Interviewer: The target is a bacterial BrnT family toxin: MVDLNQMTGFDWDPGNSRKSTDKHGISQAEAEQVFFNDPLIVADDVKHSTAEPRFNALGKTSEGRLLHVTFTLRQSSTLIRVISARAMNRKERTLYEKA

The starting nanobody, numbered sequentially along its chain, is: EVQLVESGGGLVQAGGSLRLSCAASGFTFSLFKMGWYRQAPGKQRVVVASIEMFGVTKYANSVKGRFTISRDNAKNTVYLQMNSLKPEDTAVYYCARISLGPDGIEYSWGQGTQVTVSS

Folding the sequences together gives this model.
Amino acid sequence: MVDLNQMTGFDWDPGNSRKSTDKHGISQAEAEQVFFNDPLIVADDVKHSTAEPRFNALGKTSEGRLLHVTFTLRQSSTLIRVISARAMNRKERTLYEKA
Amino acid sequence: EVQLVESGGGLVQAGGSLRLSCAASGFTFSLFKMGWYRQAPGKQRVVVASIEMFGVTKYANSVKGRFTISRDNAKNTVYLQMNSLKPEDTAVYYCARISLGPDGIEYSWGQGTQVTVSS
């Protein structure tokens, strides 16, 4: 049995592939980079009311761009599905800098 | 409810090794930054090492090259391999989950495990 809790990648399809680019100018690559750069900090999304929990992440791209990423998990919690990615607001940047 | 339970502490001679374990439950373990902190008697709790979702690690300068943090998402467990132990490593070691709460960075702590290094 393969490890069902192991993260292996990202889930992109037409439903989410351009959403953050079109709305916020944040590429798929930039959103993905957040998960590989230190620091990365995650919170539960308190508004999830379905079987599919959502999470928020604060992190940075390889070029130092500070992003807020909303995501969920797919394929038995092995894939990250980005719901939206945007620049951090002032409060988020202040909290993030203390991480 | 977040639960973190440390184990593996004990008495060891200087130069020896210990491996600490932290069993986690009550949250989606694989997503969260985890860390090991330590508190010597009369001192503040300070970071030893941390590990993020995809394995990015950081270490306090005093332990670089001697300690290794790792995680096993299948077992919901984070580890601290401590080699070349010194008397100044004597402390209570705490596992932590580091997350974003409503008012900023939020820590969830275990109860700690004692490490004592004799000369």
């Amino acid at each position: 049995m393969v490890d069902l809790n192991q993260m292996t990648g990202f889930d992109w399809d037409p439903g989410n592939s351009r959403k953050s680019t079109d709305k916020h100018g944040i590429s798929q690559a930039e959103a993905e980079q957040v998960f590989f750069n230190d620091p990365l900090i995650v919170a539960d999304d308190v508004k999830h009311s379905t079987a599919e929990p959502r999470f928020n992440a604060l992190g940075k791209t390889s070029e130092g761009r500070l992003l807020h990423v909303t995501f969920t998990l797919r394929q038995s919690s092995t894939l990250i599905r980005v719901i939206s990615a945007r620049a951090m607001n002032r409060k988020e940047r202040t909290l993030y800098e203390k991480a | 409810e977040v639960q973190l339970v440390e184990s593996g502490g004990g008495l060891v001679q200087a130069g020896g090794s210990l491996r600490l374990s932290c069993a986690a439950s009550g949250f989606t373990f694989s997503l969260f930054k985890m860390g090991w902190y330590r508190q010597a008697p009369g001192k503040q709790r300070v970071v030893v090492a941390s590990i993020e979702m995809f394995g990015v690690t950081k270490y306090a300068n005093s332990v670089k090259g001697r300690f290794t943090i790792s995680r096993d998402n299948a077992k919901n467990t984070v580890y601290l391999q401590m080699n070349s132990l010194k008397p100044e490593d004597t402390a209570v070691y705490y596992c932590a989950r580091i997350s974003l709460g409503p008012d900023g960075i939020e820590y969830s702590w275990g109860q700690g495990t004692q490490v004592t290094v004799s000369s």

How does it sit?

Designer: In CDR1, Leu31 rests against the target's Phe55, Phe71 and Leu73. In CDR2, Met53 and Phe54 cover a patch around target Phe35. In CDR3, Leu100 pairs its backbone with target Val42. All structures and outcomes here are predictions, with no binding measurements behind them.

Interviewer: What about E52M, M53F and S99G? Glu52 hydrogen-bonds to the target's Leu40 backbone near Asp38, Met53 touches Phe35 and Leu40, and Ser99 grazes Ile41 and Val42.

Designer: This candidate ranks far worse than the start. It has no reliable placement, so contacts cannot identify the cause.

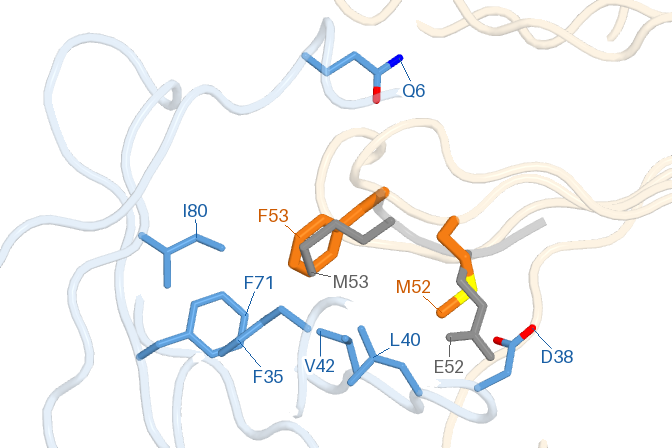
E52M and M53F near target Phe35, Asp38 and Leu40, with old side chains gray, new ones orange and target residues blue. These views use one predicted model apiece and draw its polar contacts as dashes; the description keeps to bonds found in a majority of the models.

Interviewer: And L31F, at the target's Phe55 patch, with S99R, beside its Ile41?

Designer: The pair is predicted to diminish binding sharply. No dependable pose emerges, so crowding by the larger side chains is only a guess.

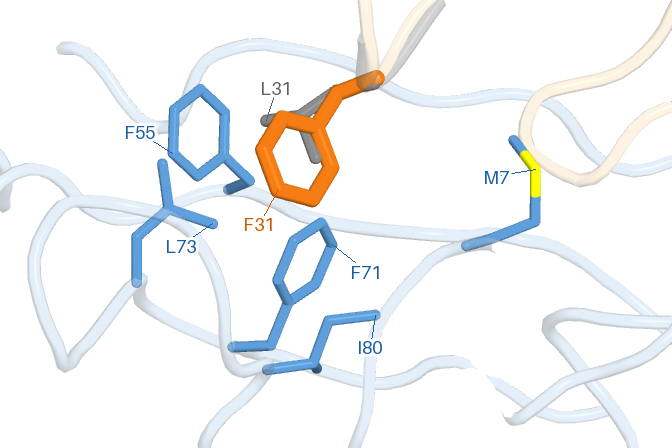
L31F near target Phe55, Phe71 and Leu73.

Interviewer: T28H and S30T? Thr28 skims the target's Phe55 and Leu73, while Ser30 touches its Met7.

Designer: The ranking hardly moves, so the start stays. His28 packs more fully while Thr30 loses Met7, perhaps an even trade.

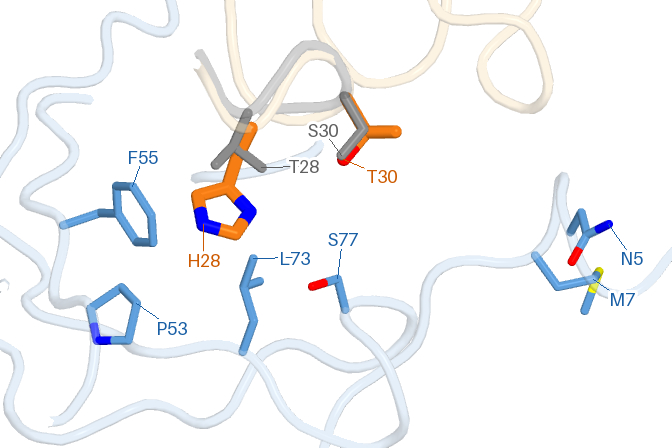
T28H and S30T near target Met7, Phe55 and Leu73.

Interviewer: What does L31V do against the target's Phe55, Phe71 and Leu73?

Designer: It is predicted to boost binding greatly, giving the best design so far. Valine keeps those partners, while binder Thr28 gains target Phe55 and binder Phe54 gains Gly9 and Phe10. The shorter side chain may let neighboring residues settle closer.

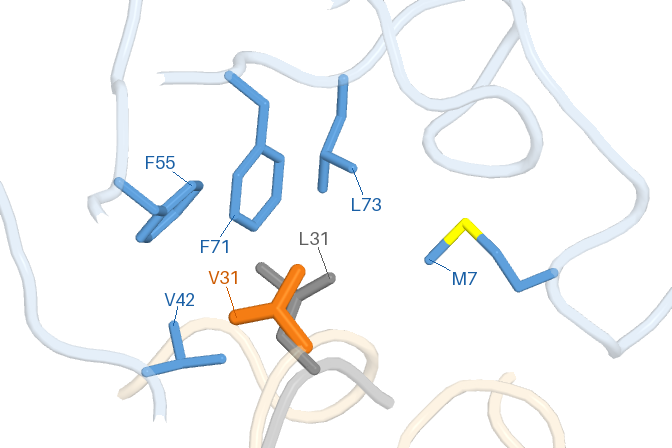
L31V near target Phe55, Phe71 and Leu73.

Interviewer: On that background, S99A, where serine brushes the target's Ile41 and Val42?

Designer: It ranks about level and is not kept. Alanine touches them just as lightly, suggesting the hydroxyl contributes little.

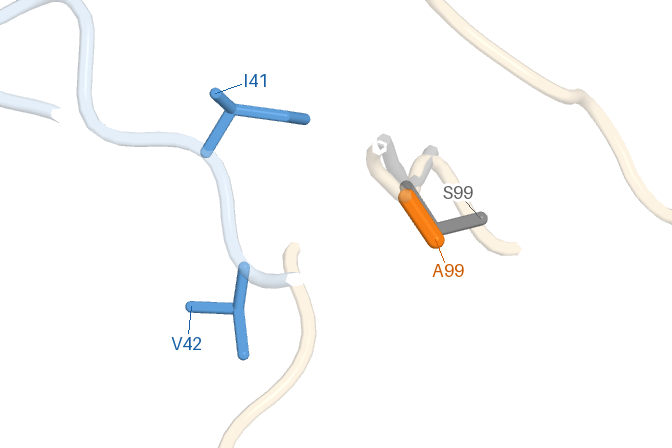
S99A beside target Ile41 and Val42.

Interviewer: F54S? The ring lies against the target's Met7 through Phe10, Phe35, Phe36 and Ile80.

Designer: That substitution is expected to hurt. Serine makes only glancing contacts, probably leaving this largely hydrophobic patch poorly covered.

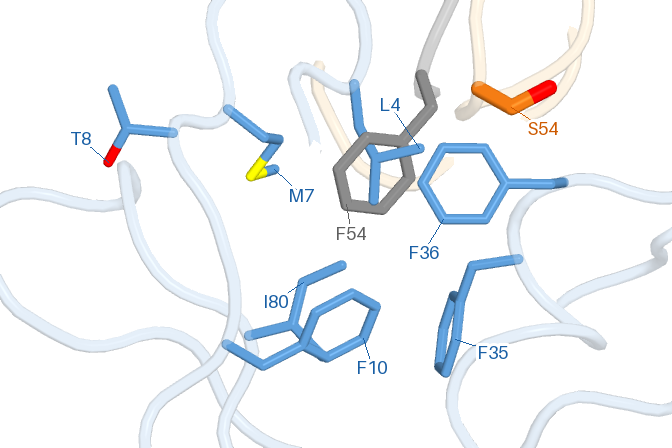
F54S near target Met7, Phe35 and Phe36.

Interviewer: And E52S? Glutamate sits near a like charge, the target's Asp38.

Designer: It ranks worse than the best design so far. Serine holds no lasting contact, and backbone hydrogen bonds from the binder's framework disappear. Removing the repulsion is apparently not enough.

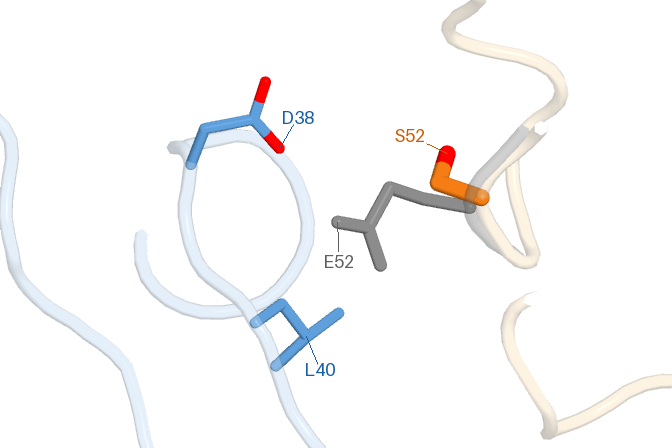
E52S beside target Asp38 and Leu40.

Interviewer: S30I with V56I? Ser30 now only grazes the target's Met7, Leu73 and Ser77, and Val56 its Phe36.

Designer: Predicted binding is essentially unchanged, and neither is kept. Both isoleucines pack more fully, but binder Met53 and Phe54 shed contacts, possibly cancelling the gain.

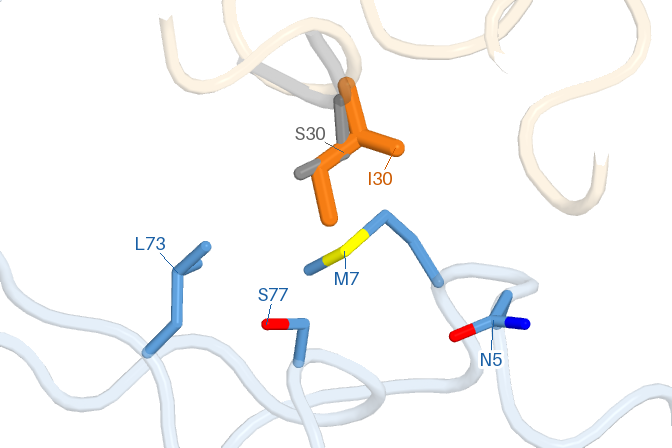
S30I near target Met7, Leu73 and Ser77.

Interviewer: V31L with F32Y? Val31 sits on the target's Phe55 patch, and Phe32 on its Val42 and Ala43.

Designer: This ranks far worse, with no trustworthy pose. Restoring leucine undoes an earlier gain, but the start does dock with leucine, so tyrosine's hydroxyl probably adds trouble.

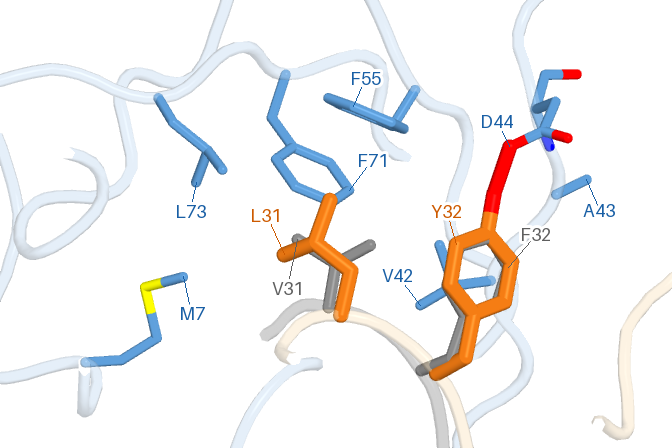
V31L and F32Y near target Val42, Ala43 and Phe55.

Interviewer: How about E52R, beside the target's Asp38, with S99A, near its Ile41 and Val42?

Designer: They are predicted to boost binding, and both join Val31 in the best design so far. Arg52 forms a salt bridge with target Asp38, hydrogen-bonds to the Phe35 and Asn37 backbones and leans on Leu40. Since S99A alone is neutral, arginine's complementary charge and reach probably explain the gain.

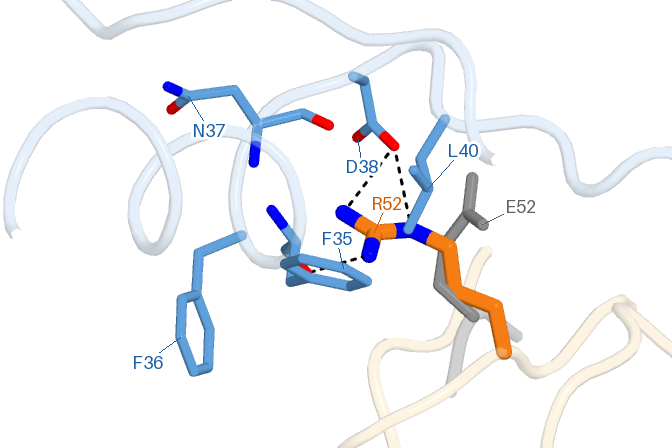
E52R near target Phe35, Asn37, Asp38 and Leu40.

Interviewer: Then V31L, R52M and A99S, changing the residues at the target's Phe55, Asp38 and Ile41, respectively?

Designer: Together they are expected to hurt badly. Leu31 keeps valine's partners and Ser99 stays marginal, while Met52 touches target Asp38 and Leu40 without arginine's polar bonds. That loss and the longer leucine plausibly both matter.

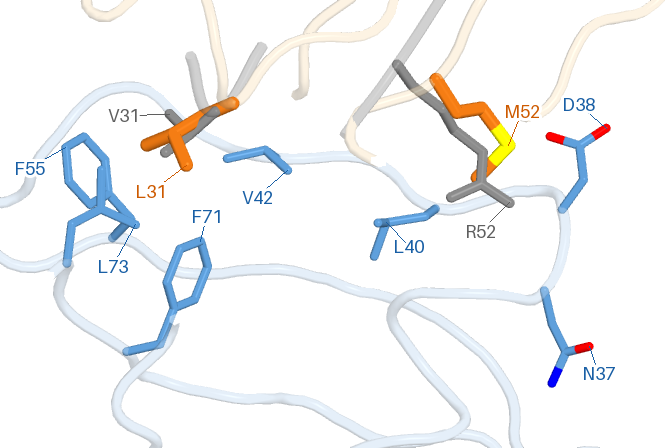
R52M and V31L near target Asp38, Leu40 and Phe55.

Interviewer: I98Y, where isoleucine now scarcely reaches the target's Ile41?

Designer: It ranks much the same, so isoleucine stays. Tyrosine only skims target Leu40, Ile41 and Ala99, apparently finding nothing to fill.

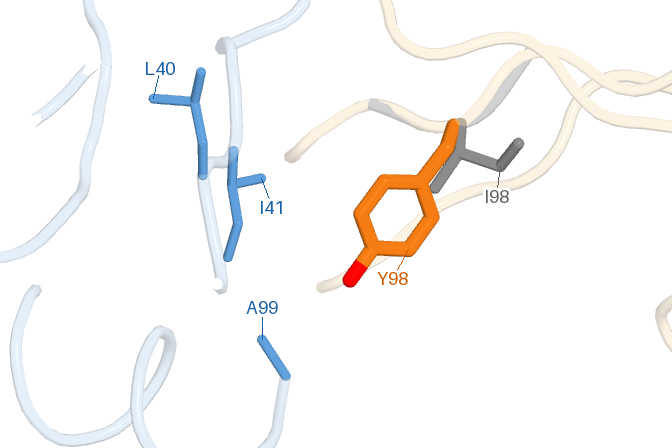
I98Y near target Leu40, Ile41 and Ala99.

Interviewer: T28M, V31F and K58N? Thr28 and Val31 share the target's Phe55, and Lys58 forms a salt bridge with its Asp38.

Designer: These are predicted to diminish binding greatly, and no convincing pose remains. Both candidates carrying Phe31 fare this way, hinting that it is too bulky, though neither isolates it.

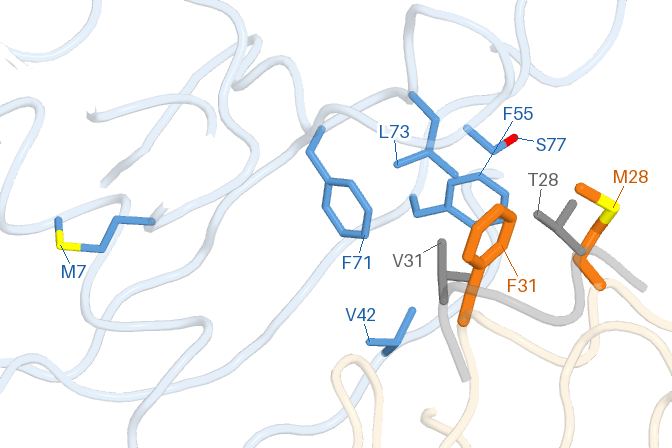
V31F and T28M near target Phe55, Phe71 and Leu73.

Interviewer: S30A, K58Y and I105L? Ser30 brushes the target's Met7, Lys58 pairs with its Asp38, and Ile105 touches its Ile41 and Ala99.

Designer: The ranking holds steady, and none carries forward. Ala30 stays peripheral and Leu105 keeps the same partners. Tyr58 loses the salt bridge, which may be dispensable with Arg52 present.

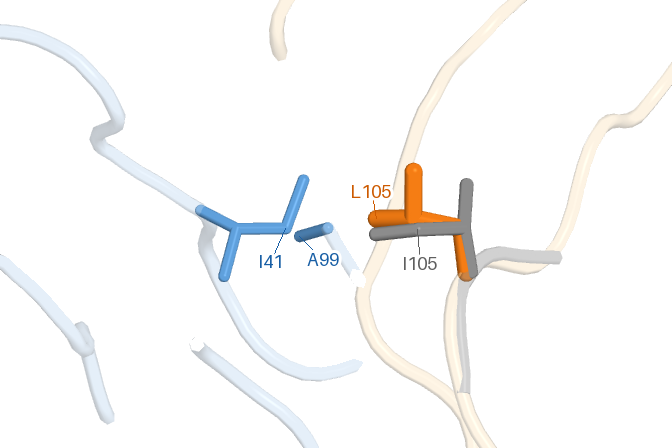
I105L beside target Ile41 and Ala99.

Interviewer: I51R, F54W and L100F? Ile51 grazes the target's Asp3, and Phe54 covers its Phe35 patch. Leu100 touches its Ile41, Ala43, Leu58 and Leu95, with backbone bonds to Val42 and Asp44.

Designer: The candidate ranks worse. Arg51 finds no stable partner. Both larger rings add contacts, but the backbone bond to target Asp44 goes, and binder Met53 loses Phe35 and Phe71. Extra bulk may disturb the fit, though no single substitution can be blamed.

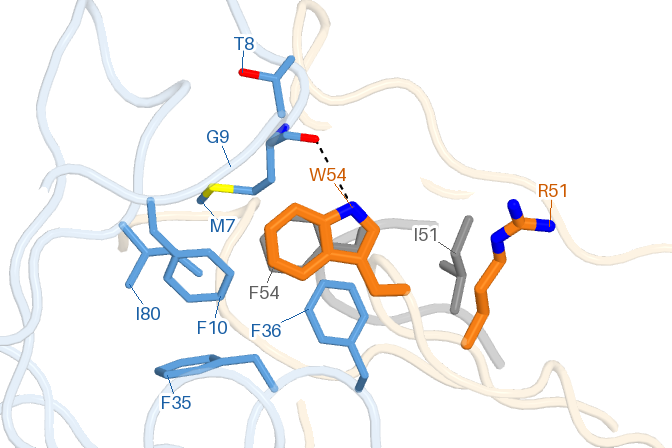
F54W and I51R with target Met7, Phe35 and Phe36.

Interviewer: K33E, V56I and G104D? Lys33 and Val56 have no consistent contact, and Gly104 just reaches the target's Leu95.

Designer: They are expected to help, and all enter the best design so far. Asp104 forms a salt bridge with target Lys98, and neighboring binder Asp103 gains one with Lys91. Ile56 meets target Phe36, while Glu33 brushes Leu40. Charge pairing with these helical lysines is a plausible reason, but the contributions cannot be separated.

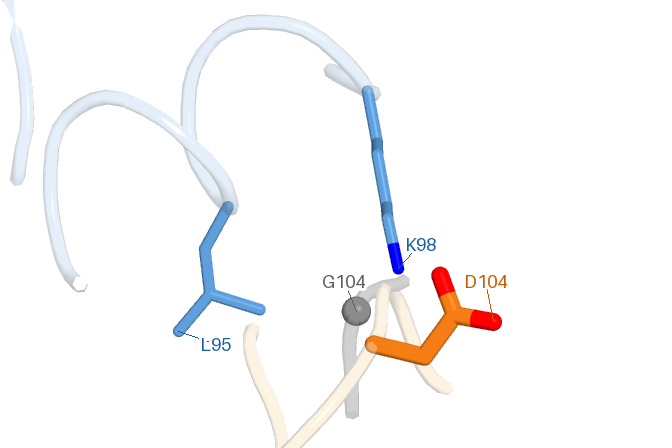
G104D near target Leu95 and Lys98.

Interviewer: M53F, K58H and I105V? Met53 touches the target's Met7, Phe35 and Phe71, Lys58 its Asp38, and Ile105 its Ile41, Lys98 and Ala99.

Designer: This combination is predicted to diminish binding. Phe53 adds target Leu40 and Ile80, and Val105 keeps its partners, but binder positions 58, 103 and 104 lose their salt bridges. Those losses may outweigh the added packing.

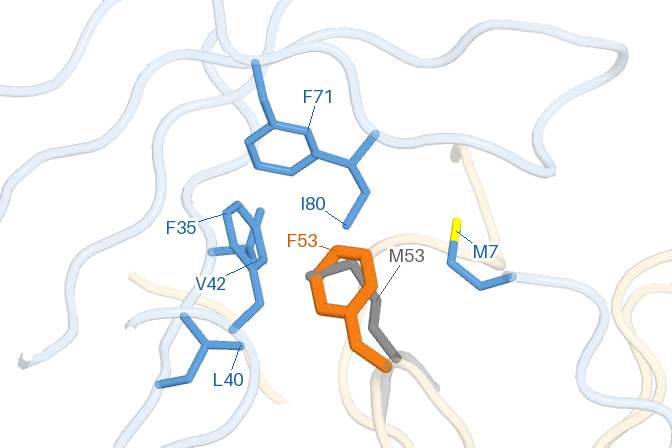
M53F near target Phe35, Leu40, Phe71 and Ile80.

Interviewer: Which design is best overall?

Designer: The one carrying L31V, K33E, E52R, V56I, S99A and G104D. It ranks far better than the start, with a confidently predicted interface: EVQLVESGGGLVQAGGSLRLSCAASGFTFSVFEMGWYRQAPGKQRVVVASIRMFGITKYANSVKGRFTISRDNAKNTVYLQMNSLKPEDTAVYYCARIALGPDDIEYSWGQGTQVTVSS

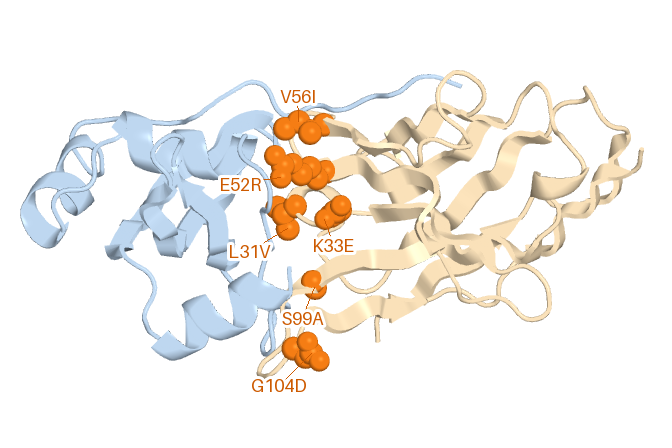
The final complex, with the target pale blue, the binder pale orange and side chains differing from the start as orange spheres.

Interviewer: What does this target want from a binder?

Designer: The predictions favor closely fitted hydrophobic contacts flanked by complementary charges. The binder's compact Val31 suits the target's Phe55, Phe71 and Leu73. Flexible Met53 and aromatic Phe54 cover the patch around target Phe35, while Leu100 combines aliphatic packing with backbone pairing to target Val42 and Asp44.

For charge, they favor arginine at binder position 52, facing target Asp38, and, less certainly, aspartates at 103 and 104, facing target Lys91 and Lys98. Binder positions 30 and 98 appear tolerant.

They disfavor leucine at 31 and serine at 52 or 54. Larger aromatics at 31, 32, 53, 54 and 100 also look risky, although that evidence comes from combined substitutions. More contacts do not necessarily mean better predicted binding.